User: How does this 80-residue minibinder sit on its target, shikimate kinase from an Acidobacteriota bacterium?

Target: MTRTKDGHLFLVGFMGSGKSTVAALLAARTGRPCVELDEEIEKRTGRSIADLFSRDGEEKFRQIEARALAGLEQAPPSIVATGGGAFLEVANRQRMRALGRTVWLDVPLEDARCRVGGGSGRPMWRDGDPVAFRAFFERRRATYALADRRVPTRKTPETVADEIFDCFERFFD

Starting binder: ELIPLSAFSPKHRKKILELAKKLGGDSPENIHDAQAYLLRQDPDFADRYYEIAEYHGIYFKREDVERALRKFEEVERRNQ

In silico complex, binder last:
């Protein structure tokens, strides 16, 4: 019991892992705010993340992302859904660990392939390159494994949320 | 559909342009093929490409990647 007191709960993981759905369920269950990090970035900048990349480039986007994470220090303890790439940055991982706990939503490759493209997006992966995507997926999993807890997602989002709630009882009391 | 060079880091932009030059210059077609080739050849590029592609809703089809690989294999043979 050497971890800091109550803080944020960060959901990390591959796109299509259900982070937004599970975050909303946990927020409803705990009475804590639900924060979508990508939406906070878009709100703060007035631009879509695609536009931020295209106009300002990756380096500027990462600075904006890091500032949005730092801003959570001033927020009440929240359930935070992160973008797929946020946890890959060392400074972002260090910040998340300082501000709370991290949970990896571990999605199977087949599910990740079917879900990439967002909630309203076309399925971008049926015709894509499976060799490159598998390599990308495996590299990402190695980094997500650095999270404080792993929760497999081969079950309902409600069951996933229950498992997280039970694992982190002290956060929610 | 093509993710613009401005979206990538200077390091990756340089790699894309160097590969495009091997195909004859920095035409949009050659830049497209260089990006598709790097998807299999450079894991660091692939990591950044897939993140950016998700936000843009753009990705290479399997046939695009396989075609790019064949083009660069042909260039390698000519230079030997």

Expert: Mainly through its third helix. Binder Tyr50 lies against target Trp125, Ala132, Phe133 and Phe136, while binder Ile52 and Tyr55 meet the patch around target Phe53. Binder Arg48 forms salt bridges with target Glu58 and Glu89, and an early binder loop runs past target Ser54. All structures and binding effects here are predictions from modelled interfaces, not measurements.

User: What does the binder swap p.Glu51Val do?

Expert: It gives a predicted gain and becomes the running best. Glutamate pairs with target Arg62 but sits near target Glu65, whereas valine rests against target Gly85. Relief of charge repulsion may outweigh the lost salt bridge.

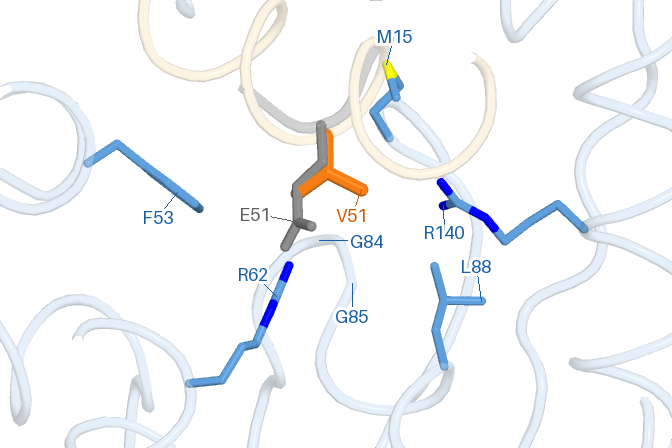
Binder p.Glu51Val near target Arg62 and Gly85, with the old side chain gray, the new one orange and target residues blue. In every panel, a dashed line is a polar contact in that particular model; the discussion ignores those that don't recur across predictions.

User: What about p.Asp47Leu, p.Glu54Asp and p.Lys61Arg?

Expert: The calculation strongly disfavors them. Binder Leu47 trades a salt bridge with target Arg139 for contact with target Leu88, Phe136 and Arg140. Binder Asp54 pairs with target Arg122, and binder position 61 stays peripheral. The lost bridge may matter, but no swap is isolated.

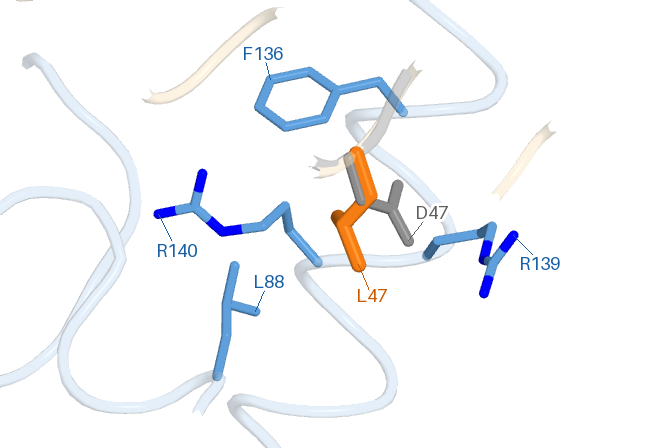
Binder p.Asp47Leu beside target Leu88, Phe136, Arg139 and Arg140.

User: And p.Ala7Tyr, p.Arg40Gln and p.Tyr50Phe?

Expert: A large predicted loss. The variant cannot be placed reliably, so its contacts are unknown. Losing binder Arg40's salt bridge to target Asp129, or crowding binder position 7, could contribute.

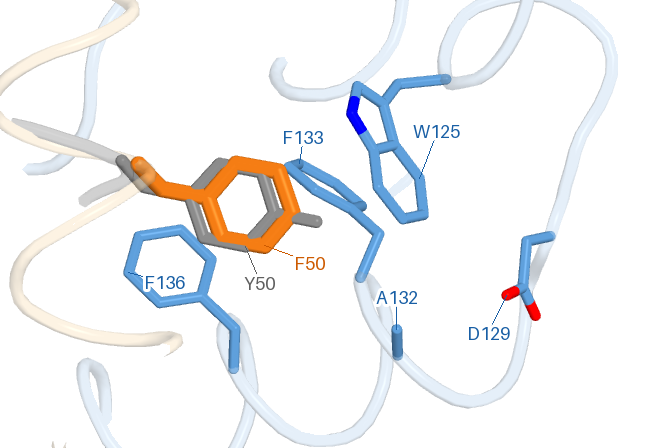
Binder p.Tyr50Phe with target Trp125, Phe133 and Phe136.

User: How do p.Ser6Ile and p.Lys61Tyr fare?

Expert: They are heavily disfavored, again without a dependable placement. Binder Ser6 hydrogen-bonds to target Ser54's backbone, which an isoleucine side chain cannot do, while binder Lys61 only grazes the target. Either swap could be responsible.

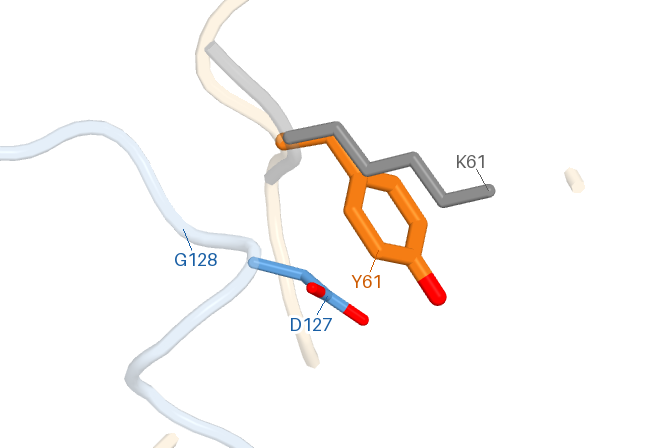
Binder p.Lys61Tyr, overlaid on the earlier design's pose, near target Asp127 and Gly128.

User: What happens with p.Ser6Thr, p.Tyr50Trp and p.Val51Lys?

Expert: The predicted loss is large. Binder Thr6 keeps serine's hydrogen bond and Trp50 keeps tyrosine's aromatic neighbours, but binder Lys51 lands beside target Arg62 and Arg140. Repulsion among these positive charges is a plausible cause.

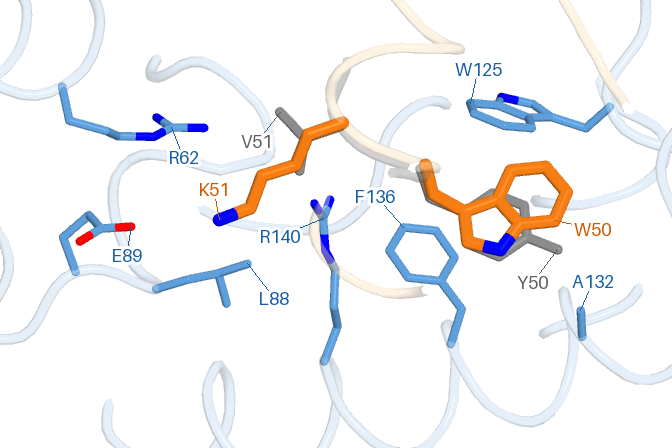
Binder p.Tyr50Trp and p.Val51Lys with target Arg62, Trp125, Phe136 and Arg140.

User: And p.Val51Asp with p.Arg62Lys?

Expert: The prediction is essentially unchanged, so the running best stays. Binder Asp51 bridges target Arg62 and Arg140. Binder Lys62 gains a backbone hydrogen bond to target Asp127, while binder Phe60 loses one to target Asp129. The changes may offset each other.

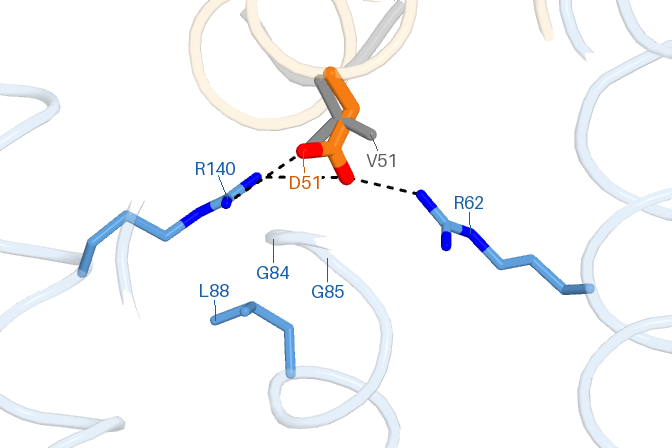
Binder p.Val51Asp among target Arg62, Gly85 and Arg140.

User: What do p.Pro10Lys and p.Lys61Ser do?

Expert: The calculation favors them, and both join Val51 in the running best. Binder Pro10 simply touches target Glu59, whereas Lys10 hydrogen-bonds to it through the backbone, perhaps using the amide hydrogen that proline lacks. Binder position 61 remains marginal, though its share cannot be separated.

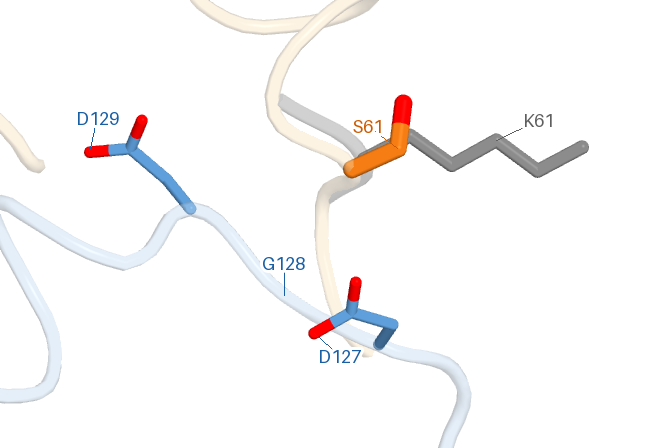
Binder p.Lys61Ser beside target Asp127, Gly128 and Asp129.

User: How about p.Tyr50Phe, p.Val51Asp and p.His56Phe?

Expert: Together they bring a predicted gain, and all are carried forward. Binder Phe50 loses a hydrogen bond to target Phe133's backbone but keeps its nonpolar neighbours. Binder Asp51 pairs with target Arg62 and Arg140. Binder Phe56 gives up histidine's hydrogen bonds and lies against target Ala50 and Phe53. Nonpolar fit and charge matching may both help.

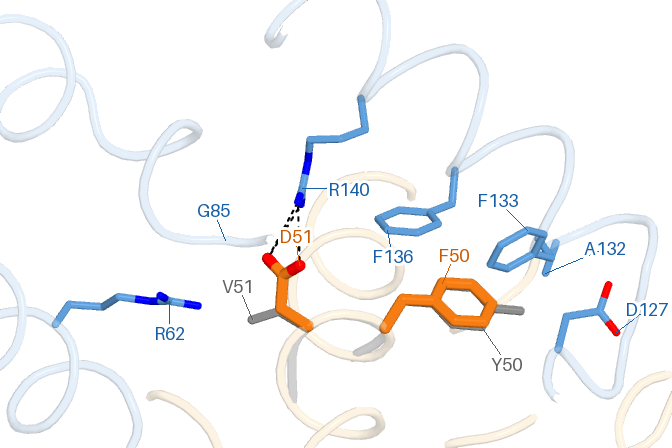
Binder p.Tyr50Phe and p.Val51Asp with target Arg62, Phe133, Phe136 and Arg140.

User: What follows from p.Ser6Glu, p.Phe50Tyr and p.Glu54Arg?

Expert: A predicted loss. Binder Arg54 adds a salt bridge to target Asp38, but binder Glu6 loses the hydrogen bond to target Ser54, and binder Tyr50 does not recover its earlier one. The new bridge apparently fails to compensate.

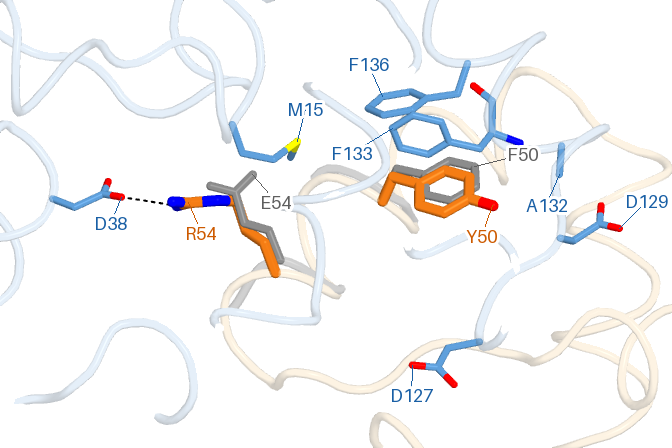
Binder p.Phe50Tyr and p.Glu54Arg with target Met15, Asp38, Phe133 and Phe136.

User: And p.Tyr55Leu alone?

Expert: It is strongly disfavored by the calculation. Binder Tyr55 hydrogen-bonds to target Asp38 and spreads across target Ile49, Ala50 and Phe53. Leucine reaches only Ile49 and Phe53 of that patch, suggesting that the site suits a broad ring with a polar tip.

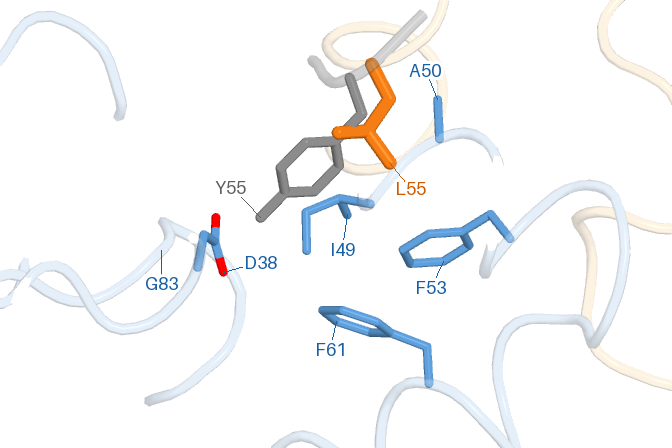
Binder p.Tyr55Leu against target Asp38, Ile49, Ala50 and Phe53.

User: What about p.Phe50Leu?

Expert: This swap yields a predicted loss. Leucine touches target Trp125 and Phe136 but lets go of target Ala132 and Phe133. A flat ring probably covers this aromatic surface better.

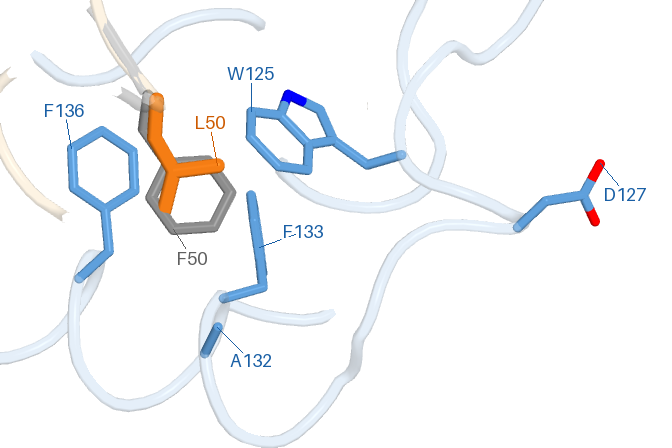
Binder p.Phe50Leu among target Trp125, Ala132, Phe133 and Phe136.

User: How do p.Pro4Gln and p.Ala7Tyr compare?

Expert: They are disfavored. Binder Tyr7 adds a hydrogen bond to target Ser54, but binder Ser6 loses its own, and binder Gln4 lacks proline's steady contact there. The loop may sit better with its original compact residues.

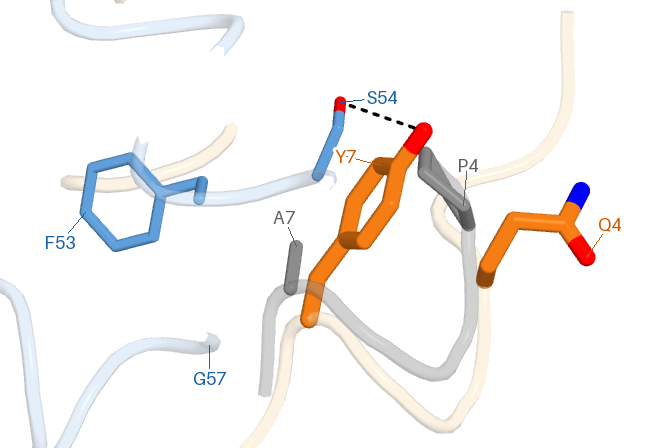
Binder p.Ala7Tyr and p.Pro4Gln near target Phe53, Ser54 and Gly57.

User: What does p.Arg62Glu do?

Expert: The calculation is about neutral, and the swap is not kept. Binder position 62 touches target Pro130 either way. Glutamate's closeness to negatively charged target Asp129 seems to cost little.

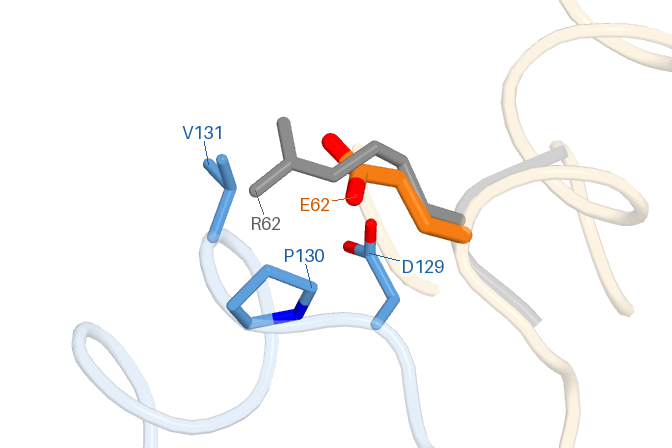
Binder p.Arg62Glu beside target Asp129, Pro130 and Val131.

User: And p.Phe8Tyr, p.Arg48Tyr and p.Ile52Arg?

Expert: This variant shows a large predicted loss. Binder Tyr48 forfeits the salt bridges to target Glu58 and Glu89. Binder Arg52 picks up target Glu58 but approaches target Arg62, while binder position 8 stays on the fringe. Poorer charge matching is a likely contributor.

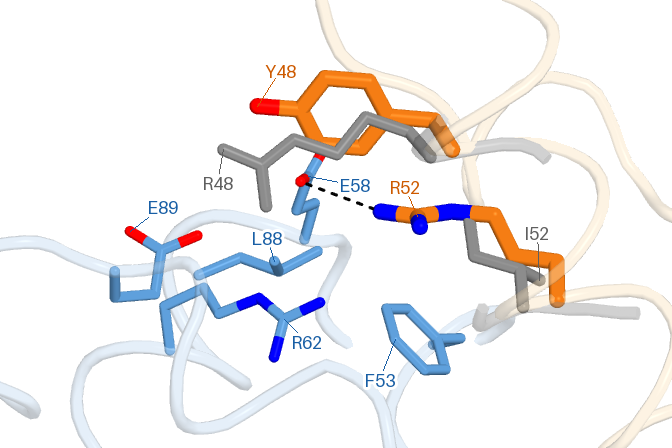
Binder p.Arg48Tyr and p.Ile52Arg with target Phe53, Glu58, Arg62 and Glu89.

User: What about p.Phe50Met with p.Phe56Met?

Expert: The calculation disfavors the pair. Binder Met50 loses target Phe133, although binder Met56 keeps the ring's partners and adds target Ser54. Flexible chains may fit less snugly than rings, consistent with the leucine result at binder position 50.

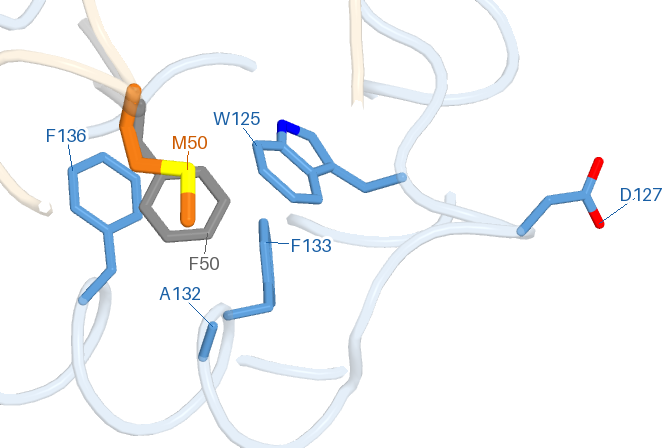
Binder p.Phe50Met near target Ala132, Phe133 and Phe136.

User: How do p.Leu39Ala and p.Arg48Val fare?

Expert: They produce a large predicted loss. Binder Ala39 scarcely reaches target Ala132, where leucine rests. Binder Val48 still touches target Glu58 but loses arginine's salt bridges and its contact with target Leu88. Both shortenings may hurt.

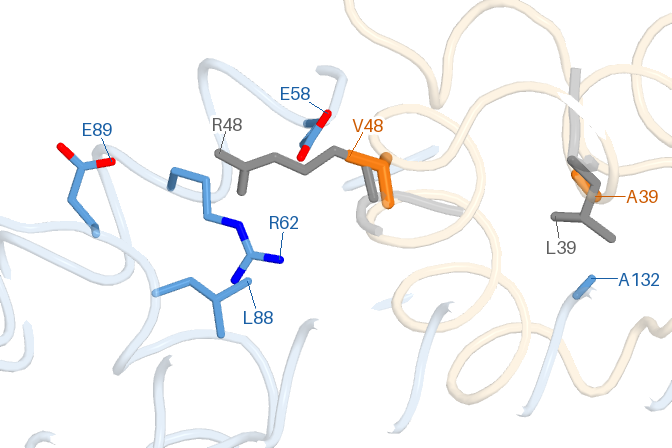
Binder p.Arg48Val and p.Leu39Ala with target Glu58, Leu88, Glu89 and Ala132.

User: And p.Arg48Val with p.Arg62His?

Expert: That combination is disfavored. Binder His62 adds hydrogen bonds to target Asp127 and Asp129, but binder Val48 again lacks the salt bridges. Their loss is common to every replacement of binder Arg48, which suggests they matter.

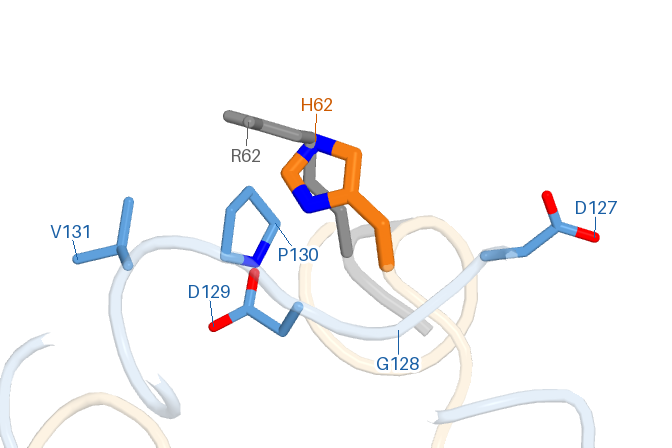
Binder p.Arg62His beside target Asp127, Asp129 and Pro130.

User: What happens with p.Ala7Arg and p.Glu54Phe?

Expert: The calculation strongly disfavors them. Binder Phe54 extends beyond target Met15 to target Arg122, Met124 and Trp125. However, binder Arg7 loses alanine's contact with target Phe53 and its backbone bond to target Glu58, and binder Ser6 and Lys10 lose their hydrogen bonds. A dislodged loop may outweigh the added contact.

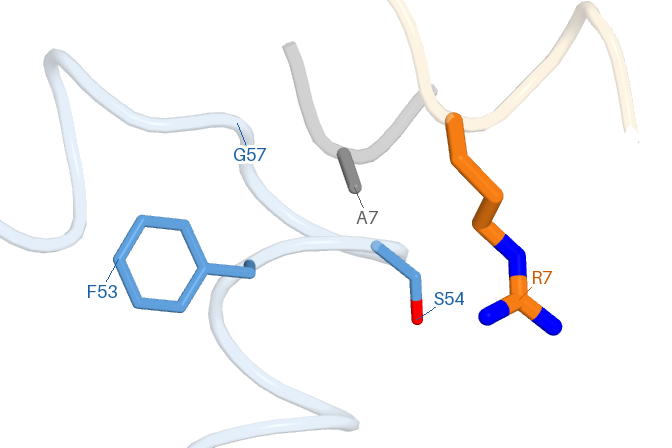
Binder p.Ala7Arg near target Phe53, Ser54 and Gly57.

User: Which design is best overall?

Expert: The one carrying p.Pro10Lys, p.Tyr50Phe, p.Glu51Asp, p.His56Phe and p.Lys61Ser. It shows a large predicted gain over the start, with a confidently modelled interface.

Its sequence: ELIPLSAFSKKHRKKILELAKKLGGDSPENIHDAQAYLLRQDPDFADRYFDIAEYFGIYFSREDVERALRKFEEVERRNQ

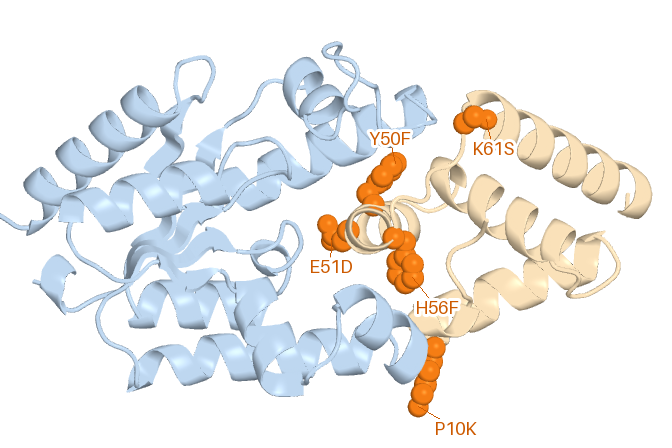
The whole final complex, with the target pale blue, the binder pale orange and side chains that differ from the start as orange spheres.

User: What does this target want from a binder?

Expert: The predictions favor aromatic rings on the binder's third helix: Tyr55 reaching target Asp38 and Phe53, and binder Phe50 against target Phe133 and Phe136. Single swaps support both.

On the evidence of combined swaps, they also favor binder Phe56 beside target Phe53, binder Arg48 between target Glu58 and Glu89, and a short acid at binder position 51 facing target Arg62 and Arg140. Valine there also beats glutamate. Binder Ser6, Ala7 and Lys10 appear to secure the early loop and the start of the first helix, whereas binder position 62 seems tolerant.

The changes to avoid in the binder, by these predictions, are bulk at position 7, positive charge at 51 or 52, loss of Arg48, and non-aromatic side chains at 50 or 55.